# Side-chain substitutions in a minibinder against the regulator YhcF

Target, the GntR-family transcriptional regulator YhcF from Eubacteriales (possibly a single domain): MEFRTDIPIYRQIATSIKEQIASGCLHPGDKLLSVREYSVFYEVSALTIQRAMQLLDREGVIHSQKGVGSFVKDGAGEIVKKDMVARLVKEFVTSMKNTGASKDEIMKLVEREAGEQEYDGT

Starting 64-residue minibinder: SIREELERKRAEYGRMIARAERMLSASRSGKAKYSPQKIAQIMRLRDFYKSAYNFVEALLKELQ

Co-folded model of the target and the binder:
Amino acid sequence: MEFRTDIPIYRQIATSIKEQIASGCLHPGDKLLSVREYSVFYEVSALTIQRAMQLLDREGVIHSQKGVGSFVKDGAGEIVKKDMVARLVKEFVTSMKNTGASKDEIMKLVEREAGEQEYDGT
Amino acid sequence: SIREELERKRAEYGRMIARAERMLSASRSGKAKYSPQKIAQIMRLRDFYKSAYNFVEALLKELQ
């Protein structure tokens, strides 16, 4: 995987695993690949995978059983959905600020798209 | 640009497909041992990135 330089690699791996959960590639109760297997797949150190797995555990997306492995937690889908929405909002706001849009302009655009009406309210 | 970002994503997804396929090939040749559950999981990873690759390909076609 080719990683962005502005985000820690272990966070990008955790996001990739959440995307697999959201798409149905991973289901609640599934046993995750091992640290070694993820290290092969992502081409990163075992330490980087361990950090990604620890983050997922802390977020309630997976749980680990020592000597057994790590498993997708019940309710991971809700957590992942909430995280994906938050990330999309952050990316949208960042992109809009980069075009020079003000806070008020951003809020107006969001209100219009969410309201199904094409006109500003009066 | 959006085109350049999509081309970068396409290249990334292609590499992820290739890595999953190398892991499956290593299992078939005996160079790696994966349980049937892990083989199925690696196959689903491959298919996930194939779908993402095909979606980006379709978007790039519409930009031409």
């Amino acid at each position: 995987m080719e990683f962005r330089t502005d985000i820690p690699i272990y966070r990008q791996i955790a996001t990739s695993i959440k995307e697999q959960i959201a798409s149905g590639c991973l289901h609640p109760g599934d046993k995750l690949l091992s640290v070694r297997e993820y290290s092969v797949f992502y081409e990163v150190s075992a330490l980087t995978i361990q950090r990604a797995m620890q983050l997922l555990d802390r977020e309630g997306v997976i749980h680990s059983q020592k000597g057994v492995g790590s498993f997708v937690k019940d309710g991971a889908g809700e957590i992942v959905k909430k995280d994906m929405v938050a990330r999309l909002v952050k990316e949208f706001v960042t992109s809009m600020k980069n075009t020079g849009a003000s806070k008020d302009e951003i809020m107006k655009l969001v209100e219009r798209e969410a309201g199904e009406q094409e006109y500003d309210g009066t | 640009s959006i085109r350049e970002e999509l081309e970068r994503k396409r290249a990334e997804y292609g590499r992820m497909i290739a890595r999953a396929e190398r892991m499956l090939s290593a299992s078939r040749s005996g160079k790696a041992k994966y349980s049937p559950q892990k083989i199925a999981q690696i196959m689903r990873l491959r298919d996930f990135y194939k779908s993402a690759y095909n979606f980006v390909e379709a978007l790039l076609k519409e930009l031409q």

The site ran from the target's N-terminal residues to E43. Binder helix 1 lay against target M1, V40 and F41 and formed salt bridges with E2 and E43. Helix 2 covered target Q20, C25, L33 and F41 and paired with D30 and E37. All structures and binding effects here came from computation, not experiment. Each candidate was compared with the parent sequence, the best design up to that point.

## R15->Y/L45->R/F48->Y

R15->Y/L45->R/F48->Y was predicted to diminish binding sharply, and no reliable pose emerged. In the parent, binder R15 paired with target E2, L45 lay against target Q20, C25 and F41, and F48 met target S23. Placing a charge in the largely nonpolar surroundings of L45 may have been costly, although the three substitutions could not be separated.

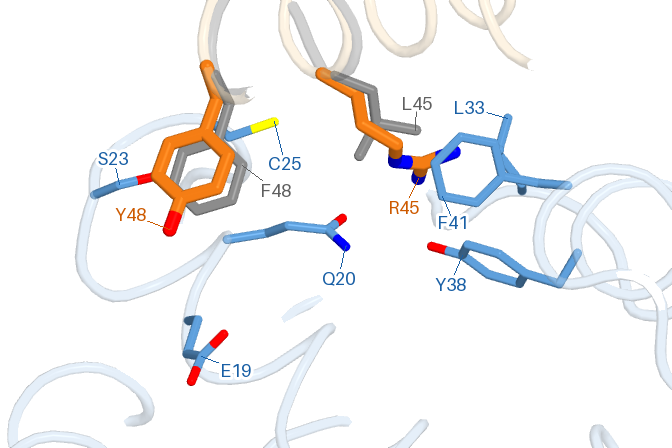
L45->R and F48->Y, overlaid on the parent's pose near target Q20, C25 and F41, with old side chains gray, new ones orange and target residues blue. Only one of the repeated predictions is pictured each time, with dashes for its possible hydrogen bonds; the text follows the consensus of the predictions, so the two can differ.

## A20->T/R44->I/F48->E

A large drop in binding was predicted for A20->T/R44->I/F48->E, which also lacked a dependable pose. Binder A20 had only grazed target F41, whereas R44 bonded to the target's C25 backbone and D30. Isoleucine could supply neither interaction, and glutamate at 48 put an acid near target E19, so either might have contributed.

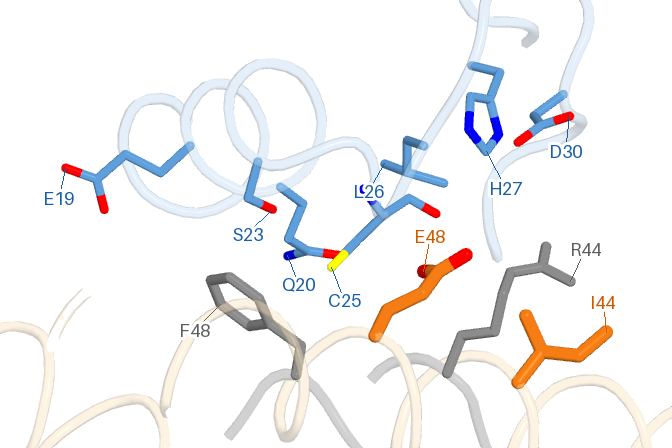
F48->E and R44->I beside target E19, S23, C25 and D30.

## R15->I/R19->I

R15->I/R19->I left predicted binding essentially unchanged. Helix 1 lost its salt bridges from these positions to target E2 and E43. Binder I19 still rested on target F41 and E43, while I15 merely brushed target M1. Neither charge pair appeared essential.

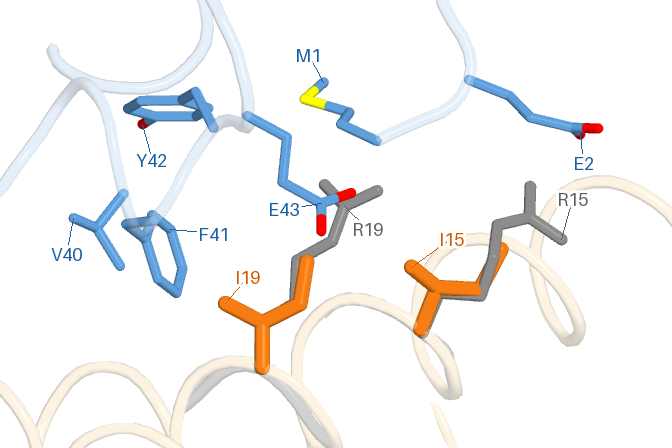
R19->I and R15->I with target M1, E2, F41 and E43.

## Q37->H/K38->T

Q37->H/K38->T was predicted to boost binding greatly and became the parent sequence. On helix 2, Q37 had made no lasting contact, but histidine lay against target K31 and hydrogen-bonded to its backbone. Binder T38 stayed on target L33 and E37, exchanging the lysine's salt bridge for a hydrogen bond to E37. A new backbone anchor and a shorter, less flexible neighbor plausibly steadied this end of the helix.

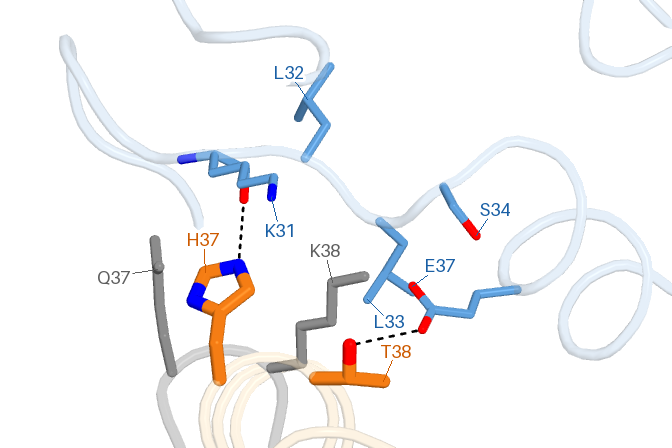
K38->T and Q37->H next to target K31, L33 and E37.

## H37->F/Y49->M

With H37->F/Y49->M, predicted binding fell steeply. Binder F37 still touched target K31 but had no polar group for its backbone. Binder Y49 had bonded to target S16 and leaned on F41, whereas methionine only skimmed target S16 and Q20. Either the lost anchor or the lost aromatic packing could have been responsible.

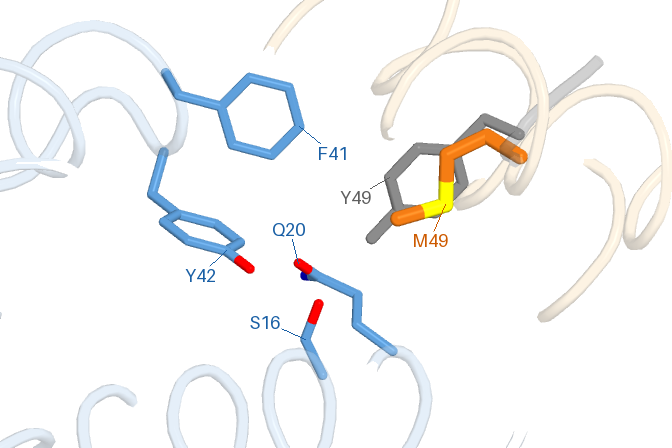
Y49->M among target S16, Q20, F41 and Y42.

## M23->L/R44->Y

M23->L/R44->Y was expected to diminish binding severely, and the complex could not be modelled with confidence. Binder M23 had covered target V40 and F41, and R44 had engaged target C25, H27 and D30. A branched leucine and a rigid, uncharged tyrosine may have fitted less well than those long, flexible side chains.

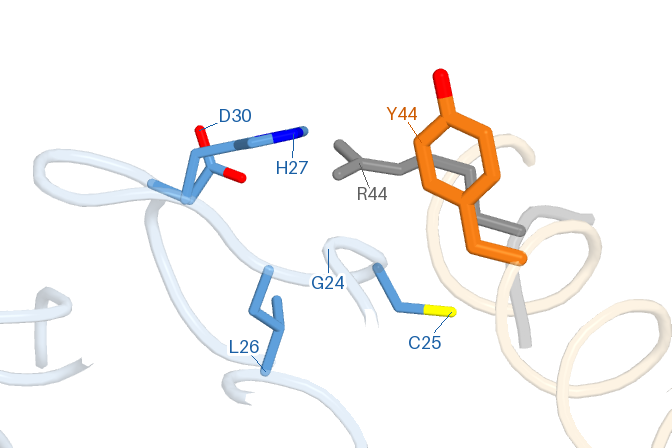
R44->Y by the target loop containing C25, H27 and D30.

## R19->N/H37->R/R44->M

No appreciable change in binding was predicted for R19->N/H37->R/R44->M. Binder N19 traded the salt bridge with target E43 for a bond to the F41 backbone. Binder R37 kept the backbone bond to target K31 despite their like charges. Binder M44 retained packing on target C25 but none of arginine's polar bonds, a loss that was either small or offset.

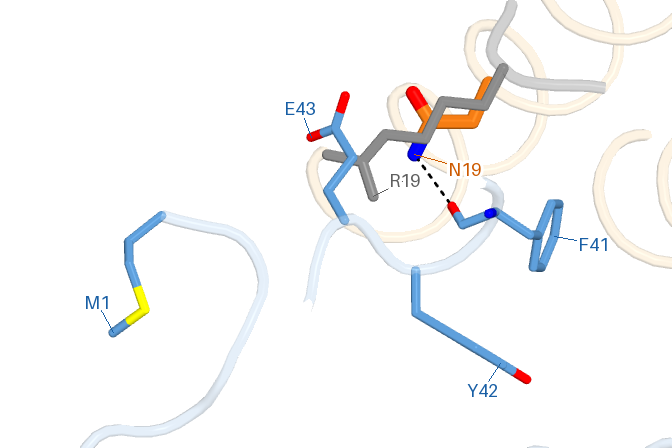
R19->N with target M1, F41, Y42 and E43.

## R19->Q/Y49->F

The next candidate, R19->Q/Y49->F, was predicted to boost binding and was carried forward. Binder Q19 gave up the salt bridge to target E43 but bonded to the target's V40 backbone while still lying against F41 and E43. Binder F49 stayed on target F41 without tyrosine's bond to S16. Set beside the methionine candidate, this suggested that the ring at 49 mattered more than the hydroxyl.

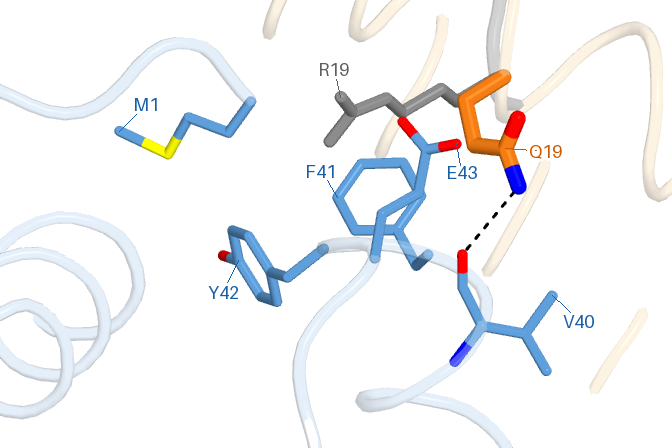
R19->Q near target V40, F41 and E43.

## R44->M/F48->M

R44->M/F48->M diminished predicted binding. Binder M44 again kept only its packing on target C25. Binder F48 had spread across target E19, Q20, S23 and C25, while methionine reached just Q20. Since M44 had been tolerated earlier, the reduced coverage at 48 may have contributed, though the other residues differed.

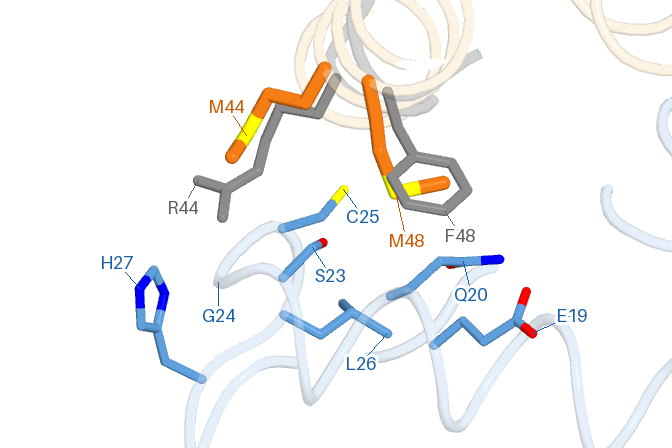
F48->M and R44->M along target E19, Q20, S23, C25 and H27.

## Q41->Y/R44->E/L45->W

Binding was predicted to diminish drastically with Q41->Y/R44->E/L45->W, and no trustworthy pose was found. Binder Q41 had bonded to the target's K31 backbone and touched L33, while L45 sat against target Q20 and F41. Two bulky rings probably crowded this surface, and glutamate at 44 would be expected to repel target D30.

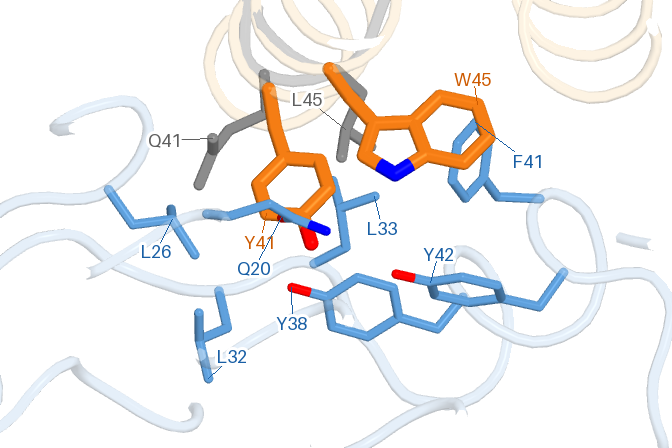
L45->W and Q41->Y, overlaid on the parent's pose near target Q20, L33, Y38 and F41.

## E12->D/A20->L

E12->D/A20->L had little effect on predicted binding. On helix 1, D12 kept the contact with target M1 and added a bond to the E2 backbone, and L20 met target F41 more fully than alanine had. Losses elsewhere, including binder M16 against target Y42, may have cancelled these gains.

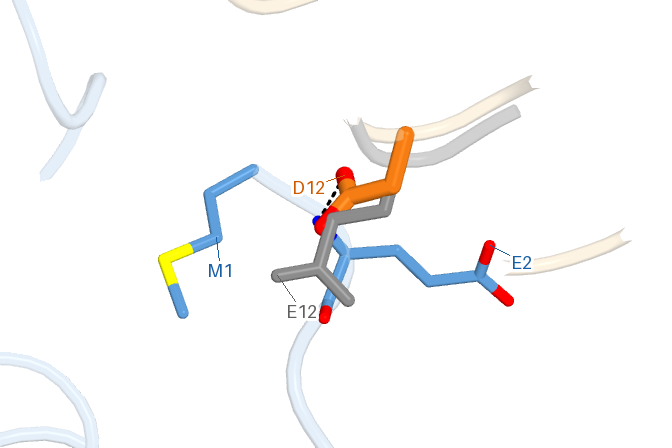
E12->D beside target M1 and E2.

## E5->S/L45->Y

E5->S/L45->Y was predicted to diminish binding substantially. Binder E5 had scarcely reached target R4, and serine made no stable contact. Binder Y45 kept leucine's partners, added target C25, L26 and L33, and hydrogen-bonded to target Y38. These extra contacts did not explain the decline. Because arginine and tryptophan at 45 also accompanied large losses, the space may suit nothing much bigger than leucine.

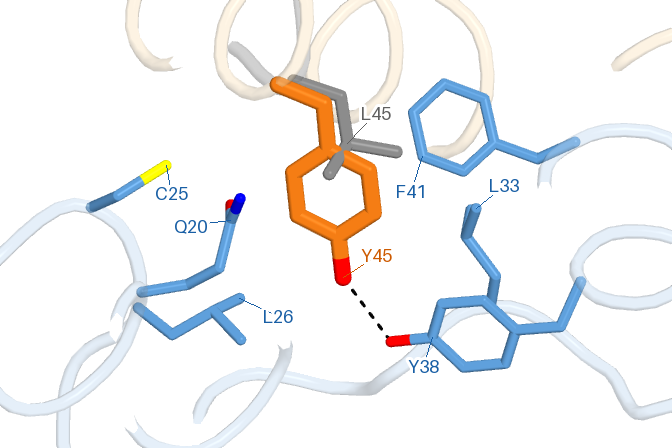
L45->Y among target Q20, C25, L26, L33, Y38 and F41.

## E12->K/Y34->R

Predicted binding held roughly level after E12->K/Y34->R. In the binder's loop, R34 formed a salt bridge with target E37, which tyrosine had hardly touched. However, binder H37 and T38 lost their hydrogen bonds to the target, and K12 left target M1 and only grazed E2. The new charge pair may simply have replaced existing interactions.

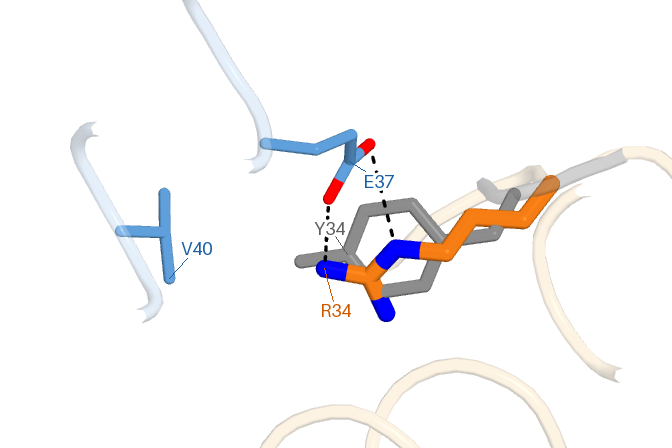
Y34->R with target E37 and V40.

## A11->K/E12->F/R15->Q

A boost in binding was predicted for A11->K/E12->F/R15->Q, which became the parent sequence. Binder K11 formed a salt bridge with target E2, barely within reach of alanine, while Q15 exchanged arginine's salt bridge for a bond to the E2 backbone and packing on M1. Binder F12 lay against target E2 and F3, where glutamate had met M1. Together they appeared to grip the target's N-terminus through charge, backbone bonding and aromatic packing.

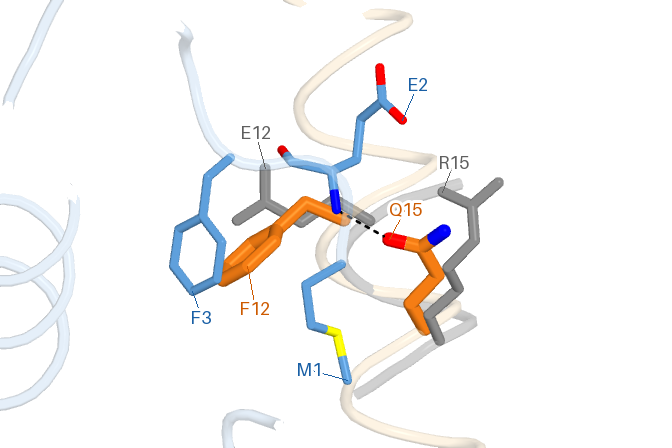
E12->F and R15->Q against target M1, E2 and F3.

## M16->L/F55->A

M16->L/F55->A was predicted to be about neutral for binding. Binder L16 reproduced methionine's contacts with target M1, F41 and Y42, suggesting that either hydrophobic side chain could serve. Binder position 55 made no persistent target contact before or after.

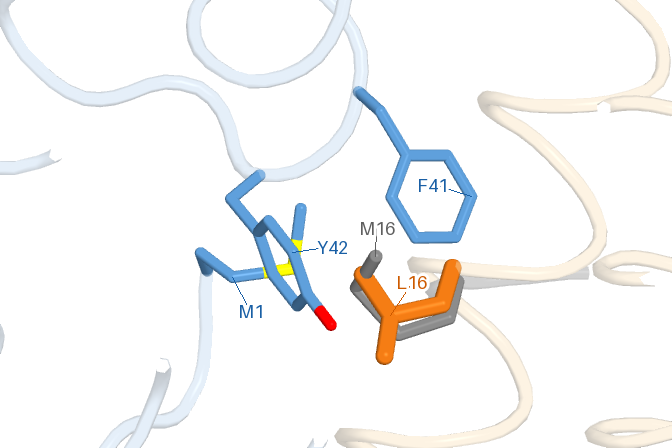
M16->L with target M1, F41 and Y42.

## Q19->S/F48->L

Q19->S/F48->L neither boosted nor diminished predicted binding noticeably. Binder S19 lost glutamine's packing on target M1 and E43 but bonded to the backbones of V40 and F41. Binder L48 kept target Q20 and C25 while releasing E19 and S23. Unlike methionine, leucine preserved the C25 contact, which may explain why it was tolerated.

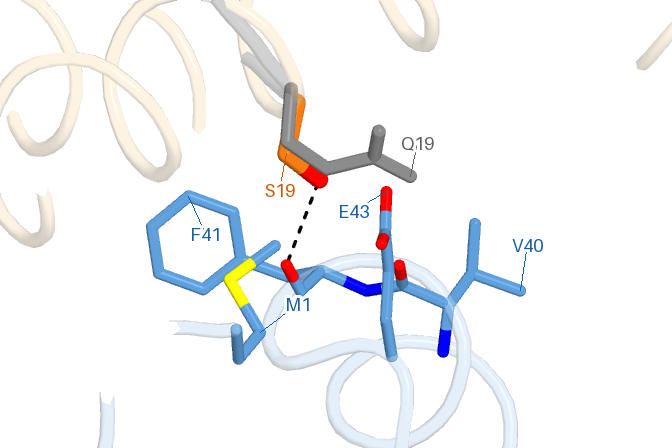
Q19->S near target M1, V40, F41 and E43.

## The resulting design and the target's preferences

The best design carried A11->K/E12->F/R15->Q/R19->Q/Q37->H/K38->T/Y49->F. It had a confidently modelled interface and was predicted to bind far better than the starting minibinder.

Its sequence: SIREELERKRKFYGQMIAQAERMLSASRSGKAKYSPHTIAQIMRLRDFFKSAYNFVEALLKELQ

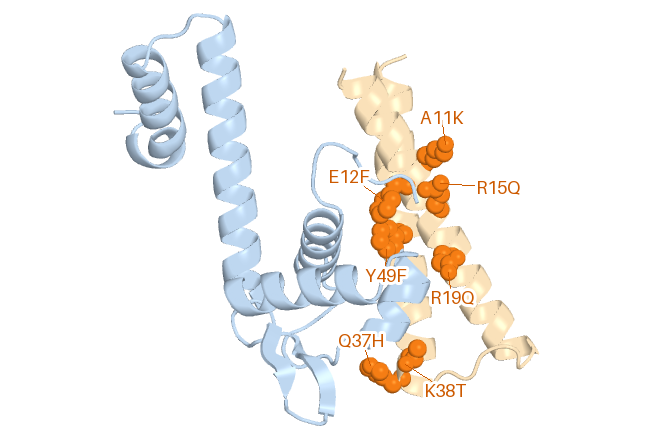
The whole final complex, with the target pale blue, the binder pale orange and side chains that differ from the start as orange spheres.

Because substitutions always came in groups, preferences at single positions remained inferences. The predictions favored a hydrophobic core around target F41, with methionine or leucine at binder position 16, methionine at 23, leucine at 45 and an aromatic ring at 49. Next to it, phenylalanine or leucine at 48 covered target Q20 and C25.

Around that core, they favored polar side chains that reached the target backbone: glutamine at 15 for E2, glutamine or a smaller polar residue at 19 for V40 or F41, and a hydrogen-bond donor such as histidine at 37 for K31. Binder T38 suited target E37, and binder K11 and F12 suited the target's N-terminus. Arginine was the safest choice at 44, facing target C25, H27 and D30, whereas the original salt bridges from 15, 19 and 38 were dispensable.

The predictions argued against larger or charged residues at 45, acids at 44 or 48, isoleucine or tyrosine at 44, and the combined loss of the donor at 37 and the ring at 49. Additional contacts alone did not guarantee stronger predicted binding.